Biochemist: The target is a helix-turn-helix transcriptional regulator from Eubacteriales, possibly a single domain of it: MDYKKLKGARVAKGFTQEDMAEKLDISTKTYNRKELGIVEFNRREIAELVKALDLTNDEAGEIFLI

The starting nanobody, numbered sequentially along its chain, is: QVQLQESGGGLVQAGGSLRLSCAASGGRITFRAMGWFRQAPGKEREFVAASNRSGDSTYYADSVRGRFTISRDNAKNTVYLEMNSLKPEDTAVYYCAADIFGTYYPDSEDQYLFWGQGTQVTVSS

Predicted complex (target, then binder):
């Protein structure tokens, strides 16, 4: 996973980590650890990120398929 | 935001036919793999059929092979399941499933990121 690209996509949408944590139904602390690469996102959370960030196939591949 | 919407479920007599549709709407995503799973009351959800984007790779559970046909209309972002020679054992909620990366294991639920809400199919004797 390219955590820098994930952060970039979130910031480009104007979302805070708290906004993202709410969308994933997790704590902000947990989201921060996942965005830093300390803890992995599960498949449900990846689907929610693709929806929330309005990603294209190419963007999702660059973020999640590294 | 991207959503999967199933339609075409209903009640049909044994030996009859039914066509399910699953339309993908919203978002900027192209689904590389789409498929169908089903769940009868009190049973685990099971694989039915799957297709890659072009339709030249299709997969079927043994229980439906020869009776069901999966197809795609990529212009409409829709996958279809043509169900013929229906049996009471086909009674279930049918779920559309989709993935954006493709899949090496088309019959595994874990490969599919996106799921519809399901449509009921009931086959009476």
């Amino acid at each position: 996973m390219d955590y820098k690209k994930l952060k970039g996509a979130r910031v480009a949408k104007g979302f805070t980590q708290e906004d993202m944590a709410e969308k994933l139904d997790i704590s902000t602390k947990t989201y921060n650890r996942k965005e830093l690469g300390i803890v992995e996102f599960n498949r449900r959370e990846i689907a929610e990120l693709v929806k929330a960030l309005d990603l294209t196939n190419d963007e999702a591949g660059e973020i999640f398929l590294i | 935001q991207v959503q999967l919407q199933e339609s075409g479920g209903g009640l049909v007599q044994a030996g009859g036919s039914l066509r399910l549709s699953c339309a993908a709407s919203g978002g900027r995503i192209t689904f590389r793999a789409m498929g169908w799973f089903r769940q009868a009351p009190g049973k685990e959800r099971e694989f039915v059929a799957a297709s890659n984007r072009s339709g030249d790779s299709t997969y079927y559970a043994d229980s439906v092979r020869g009776r069901f046909t999966i197809s795609r209309d990529n212009a409409k972002n829709t996958v279809y399941l043509e169900m013929n020679s229906l049996k009471p054992e086909d009674t279930a909620v049918y779920y559309c499933a989709a993935d954006i990366f493709g899949t090496y294991y088309p019959d595994s639920e874990d490969q599919y990121l996106f799921w519809g809400q399901g449509t009921q199919v009931t086959v009476s004797s």

All structures and outcomes here are computed predictions, and none is confirmed by experiment.

What does R28L/F101E/L113E do in the first round?

Structural biologist: It is predicted to impair binding. CDR1 loses a positive charge, and two hydrophobic CDR3 residues become acidic. Neither the starting nanobody nor this variant is placed reliably on the target, so contacts cannot explain the result.

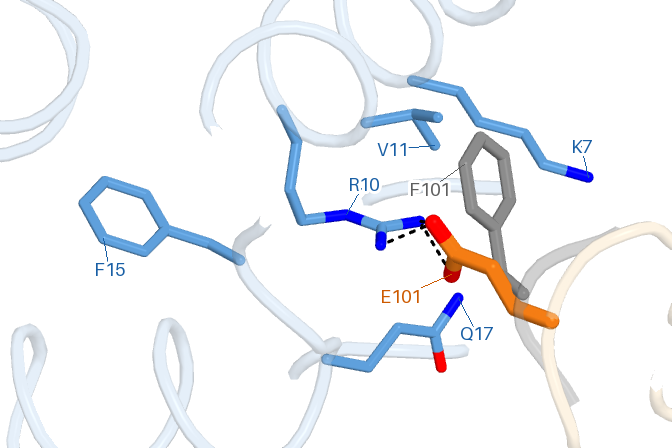
F101E near target Lys7, Arg10 and Phe15, with the old binder laid onto the new pose, the old side chain gray, the new one orange and target residues blue. Dashes in these pictures mark polar contacts in a single prediction; the text follows the consensus of the predictions, so the two can differ.

Biochemist: What about R28N alone?

Structural biologist: Predicted affinity decreases. A short, neutral amide seems to serve CDR1 less well than the long, charged arginine, although there is still no dependable binding geometry to show why.

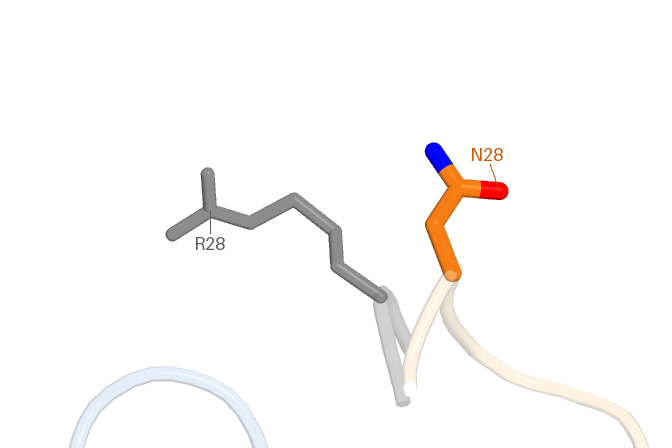
R28N, with no target residue close enough to be drawn.

Biochemist: How does R28S/I29H/F114P fare?

Structural biologist: It comes out behind the starting design in the prediction. CDR1 loses a charge and an aliphatic side chain, while CDR3 trades an aromatic ring for backbone-restricting proline. The placement remains uncertain, and no single substitution can be blamed.

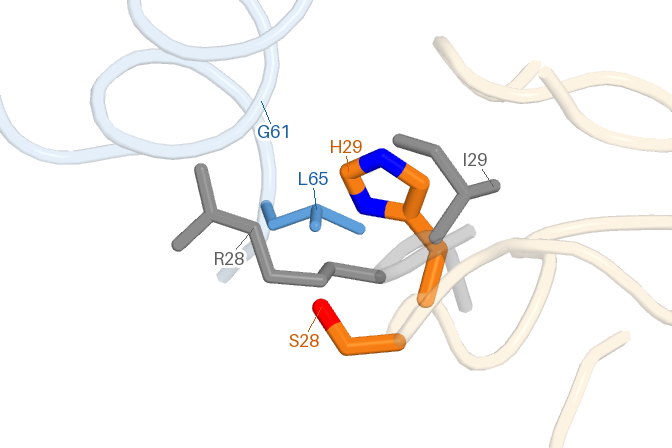
R28S and I29H near target Gly61 and Leu65, with the old binder laid onto the new pose.

Biochemist: And I29L/R32K, both in CDR1?

Structural biologist: The pair is predicted to stabilize the complex and becomes the best design so far. The binder now has a credible position, with its Leu29 against target Val50 and Thr56 and its Lys32 grazing target Asn57. Leucine suits those nonpolar surfaces, but the two conservative changes arrive together, so their effects cannot be separated.

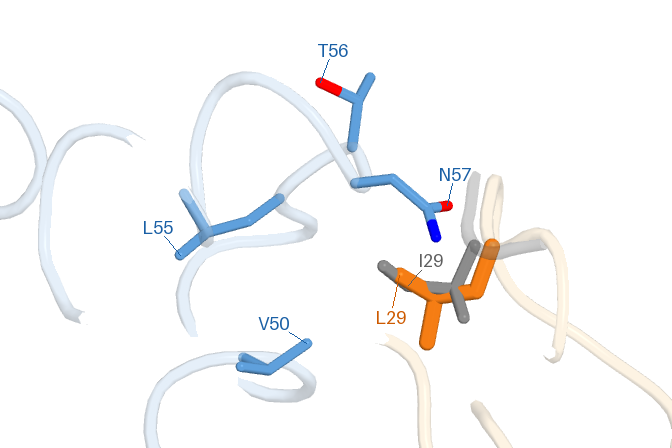
I29L with target Val50, Leu55, Thr56 and Asn57.

Biochemist: On that background, what follows from L29I/R53L/L113F?

Structural biologist: Predicted affinity increases, and all three are carried forward. The restored binder Ile29 keeps the contacts with target Val50 and Thr56 and adds Asn57. Position 53 in CDR2 makes no consistent contact either way. In CDR3, Leu113 lies against target Arg43 and Ile46, whereas Phe113 covers Arg43, Arg44 and Ala47. A flat ring plausibly suits that helical surface, though it is not tested alone.

Elsewhere, binder Gln1 replaces Val2 against target Lys51, and binder Phe101 gains target Arg43 and Ile46. The salt bridge from binder Asp99 to target Arg43 disappears, as does the backbone hydrogen bond from binder Ile100 to target Asn57.

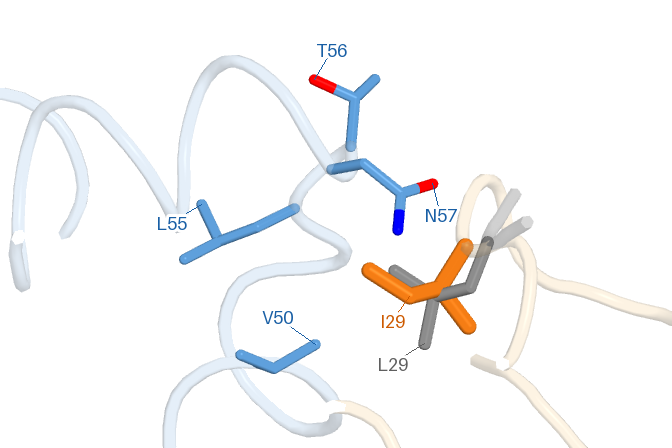
L29I with target Val50, Leu55, Thr56 and Asn57.

Biochemist: What happens with R28F/I29L/K32M?

Structural biologist: This round is predicted to destabilize the complex greatly. In the best design so far, binder Arg28 forms salt bridges with target Asp54 and Glu59, hydrogen-bonds to the Asp54 backbone and rests against Thr56. Binder Ile29 sits against target Val50, Thr56 and Asn57, and binder Lys32 brushes target Ile66. The variant has no reliable placement. Phenylalanine cannot pair with acidic residues, which is a likely cause, although the other changes may contribute.

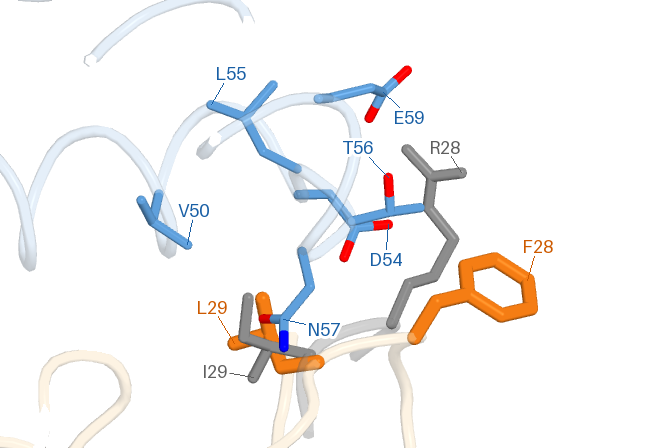
R28F and I29L with target Val50, Asp54, Thr56, Asn57 and Glu59.

Biochemist: What does T30I do by itself?

Structural biologist: It is predicted to improve binding and is kept. This CDR1 position hydrogen-bonds to target Asn57 through its backbone with either side chain, while nearby binder Arg28 gains a backbone hydrogen bond to target Asp54. Isoleucine makes no new contact itself, so it may help by adjusting the loop's shape.

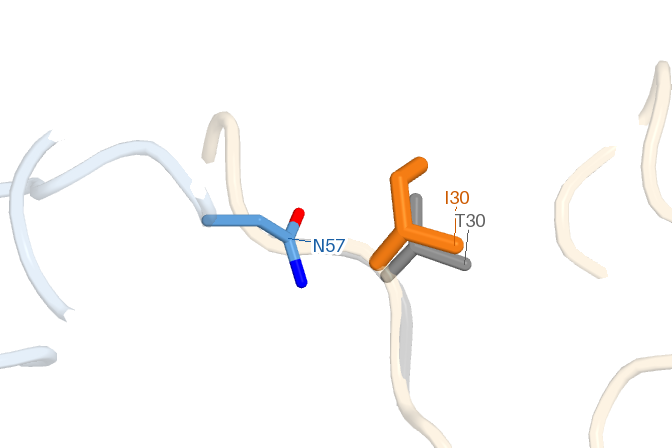
T30I with target Asn57.

Biochemist: How about G27R/R28N/F101W?

Structural biologist: Predicted affinity decreases sharply, and the binding geometry becomes uncertain. Beforehand, binder Gly27 just reaches target Asp54, and Phe101 in CDR3 nestles against target Arg43, Ile46 and Ile66. An arginine at binder position 27 may be unable to replace the Arg28 salt bridges, and tryptophan may be too bulky for the phenylalanine's site.

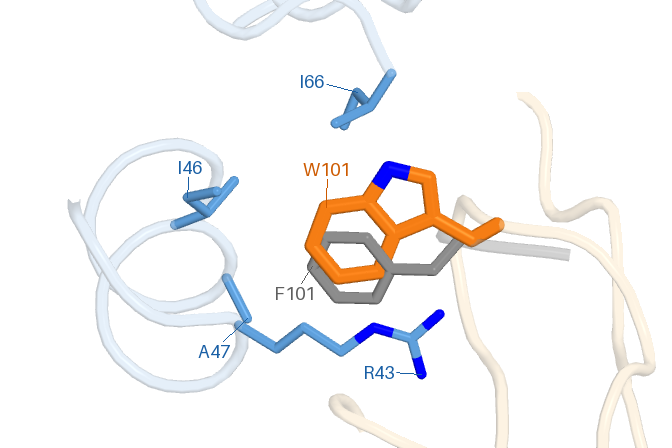
F101W laid onto the earlier design's pose, with target Arg43, Ile46, Ala47 and Ile66.

Biochemist: And G27H/I100V/F113E?

Structural biologist: That comes out far behind in the prediction, with no trustworthy pose. Binder Ile100 in CDR3 otherwise contacts target Val50 and Ile66, and valine offers less hydrophobic reach. Glutamate at binder position 113 might seem a match for target Arg43 and Arg44, but it removes the ring that lies across them. Either loss could matter, as could replacing the binder's flexible Gly27.

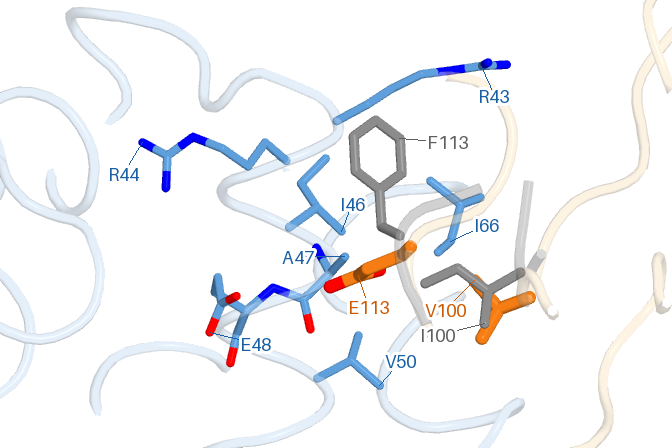
F113E and I100V laid onto the earlier design's pose, with target Arg43, Arg44, Ala47, Val50 and Ile66.

Biochemist: What is the result of R28Y/I30Q/F114L?

Structural biologist: It is predicted to impair binding severely, and the nanobody no longer docks convincingly. Tyrosine cannot reproduce the charge pairing of binder Arg28, and glutamine may alter the loop that bonds to target Asn57. In CDR3, leucine replaces the Phe114 ring that rests on target Ala47 and Lys51. Their individual shares are unknown.

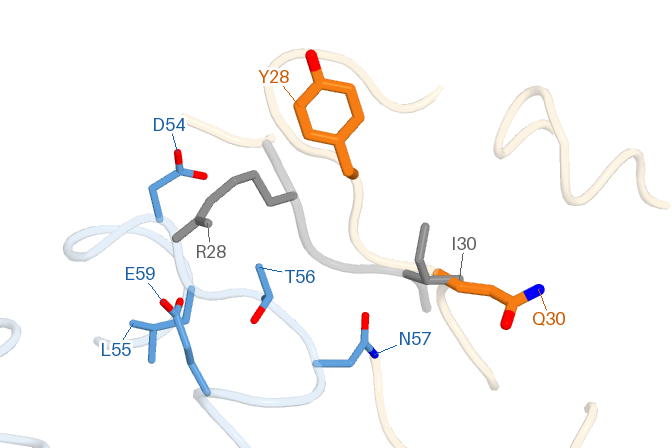
R28Y and I30Q laid onto the earlier design's pose, with target Asp54, Thr56, Asn57 and Glu59.

Biochemist: Where does G27Y/I30Y/F113I land?

Structural biologist: Far behind in the prediction, again without a dependable placement. Two large rings enter CDR1 near target Asp54 and Asn57 and could distort the loop. Branched isoleucine may also cover target Arg43, Arg44 and Ala47 less well than binder Phe113 does.

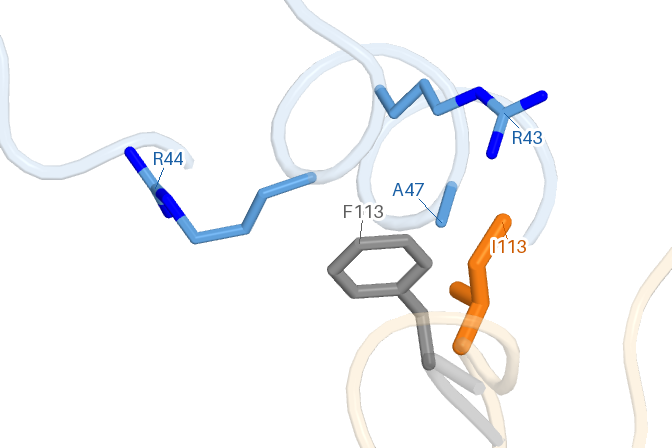
F113I laid onto the earlier design's pose, with target Arg43, Arg44 and Ala47.

Biochemist: What about Y104E/S108R in CDR3?

Structural biologist: The pair is predicted to destabilize the complex strongly. Neither position touches the target consistently, before or after. However, binder Ile100 loses target Ile66 and binder Phe101 loses target Arg43, while binder Asp99 regains its salt bridge to that arginine and binder Ile29 picks up target Thr56. This suggests an indirect effect through the conformation of CDR3.

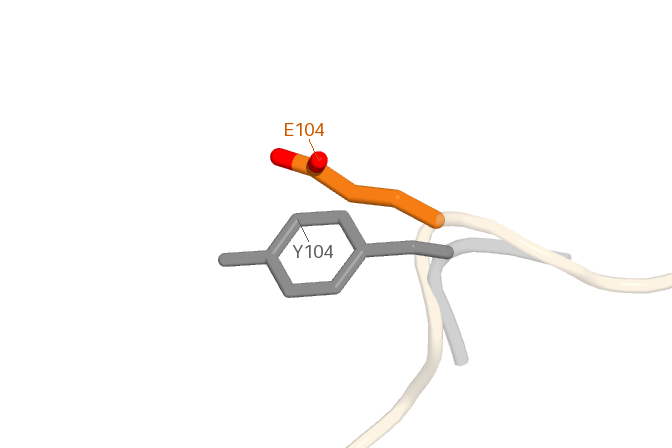
Y104E, with no target residue close enough to be drawn.

Biochemist: How does I29L/K32R/F113L compare?

Structural biologist: Predicted affinity decreases greatly. Binder Leu113 retains only target Arg43, giving up Arg44 and Ala47. Binder Leu29 keeps target Val50 but exchanges Asn57 for Thr56, and binder Arg32 skims target Asn57 instead of Ile66.

The binder also loses its Gln1 contact, an Arg28 backbone hydrogen bond and the Ile100 contact with target Ile66. Its Asp99 salt bridge and Ile100 backbone bond return, and its Phe101 reaches target Ala60, but these gains apparently do not compensate.

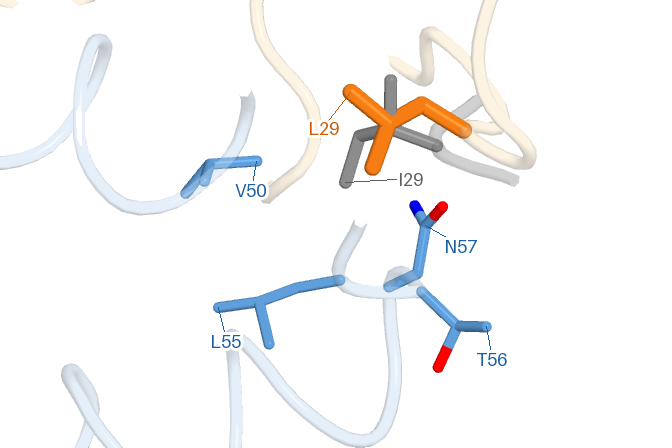
I29L with target Val50, Leu55, Thr56 and Asn57.

Biochemist: And S108R alone?

Structural biologist: It is predicted to impair binding. Neither serine nor arginine holds a target contact here, yet binder Ile100 again loses target Ile66, perhaps through a shift in CDR3. The setback is smaller than with Y104E/S108R, suggesting that Y104E adds harm in that pair.

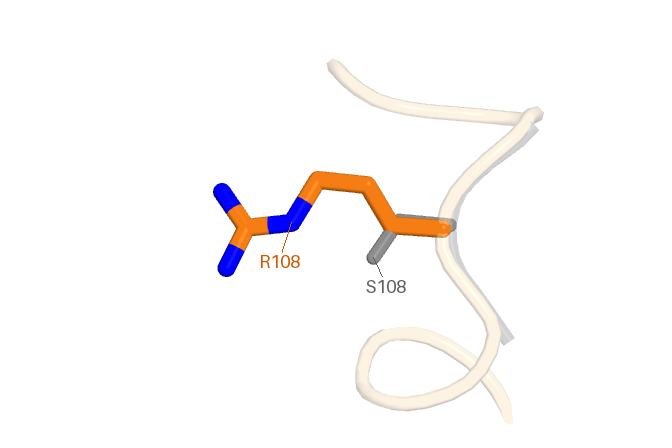
S108R, with no target residue close enough to be drawn.

Biochemist: What does G27S/I100T/F113I do?

Structural biologist: Predicted affinity decreases steeply, leaving no reliable pose. Threonine brings a hydroxyl to where binder Ile100 meets the hydrophobic target Val50 and Ile66. The binder also loses Gly27 and the Phe113 ring, so a polarity mismatch is only one possible explanation.

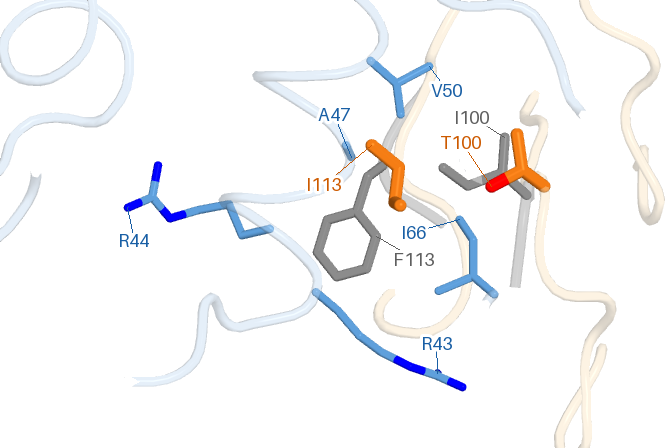
F113I and I100T laid onto the earlier design's pose, with target Arg43, Arg44, Ala47, Val50 and Ile66.

Biochemist: What about S57R in the binder's CDR2?

Structural biologist: Predicted affinity is essentially unchanged, and the substitution is not kept. Neither side chain engages the target consistently, which may be why the added size and charge matter little.

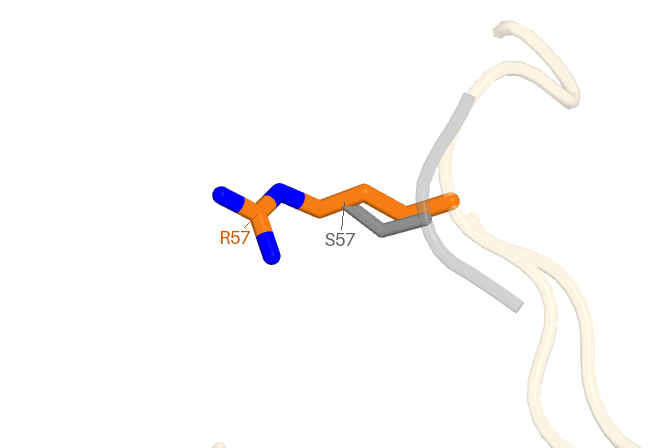
S57R, with no target residue close enough to be drawn.

Biochemist: And A33Y/S57R/S108R?

Structural biologist: The combination comes out ahead in the prediction and is kept. None of these positions, one in each CDR, has a lasting target contact before or after, so contacts do not explain the gain. Since S57R alone is neutral and S108R alone is unfavorable, binder Tyr33 may be responsible, but it is never tested separately and could depend on its partners.

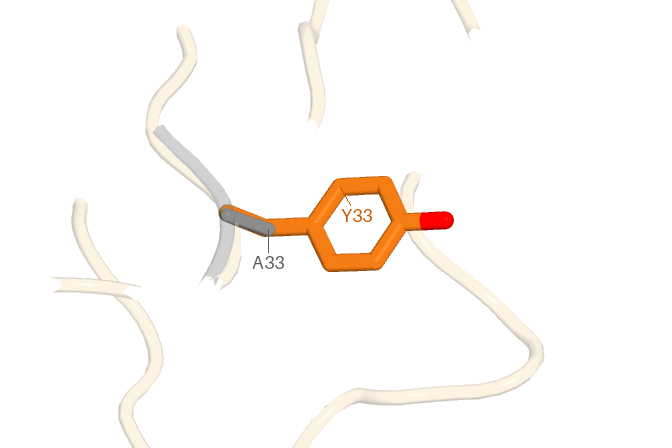
A33Y, with no target residue close enough to be drawn.

Biochemist: Which design is best overall?

Structural biologist: That one, which is confidently placed and far ahead of the start in the prediction. It carries T30I/R32K/A33Y/R53L/S57R/S108R/L113F, and its sequence is: QVQLQESGGGLVQAGGSLRLSCAASGGRIIFKYMGWFRQAPGKEREFVAASNLSGDRTYYADSVRGRFTISRDNAKNTVYLEMNSLKPEDTAVYYCAADIFGTYYPDREDQYFFWGQGTQVTVSS

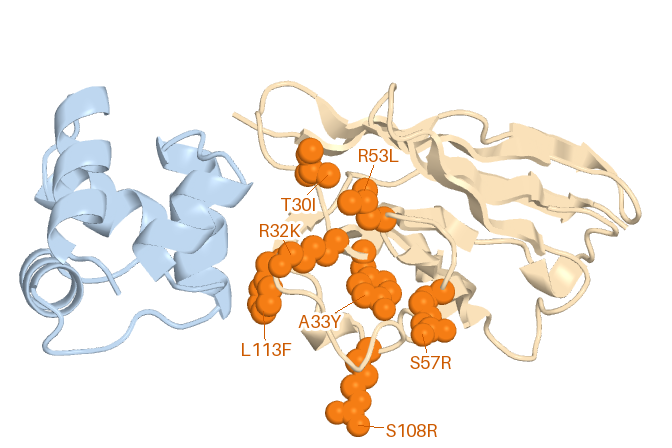
The whole final complex, with the target pale blue, the binder pale orange and side chains that differ from the start as orange spheres.

Biochemist: So what does this target want from a binder?

Structural biologist: In CDR1, the predictions favor arginine at 28 to pair with target Asp54 and Glu59, an aliphatic residue at 29 against target Val50, and isoleucine at 30, whose backbone bonds to target Asn57.

In CDR3, they favor hydrophobic coverage. Binder Ile100 meets target Val50 and Ile66, and three binder rings line the target helix: Phe101 on Arg43 and Ile46, Phe113 on Arg43, Arg44 and Ala47, and Phe114 on Ala47 and Lys51.

They disfavor removing the binder's Arg28 charge, enlarging Gly27, shrinking Ile100 or replacing those rings, although most of that evidence comes from combined substitutions. Positions outside the interface also need care: Y104E appears costly, and S108R comes out ahead only alongside A33Y and S57R.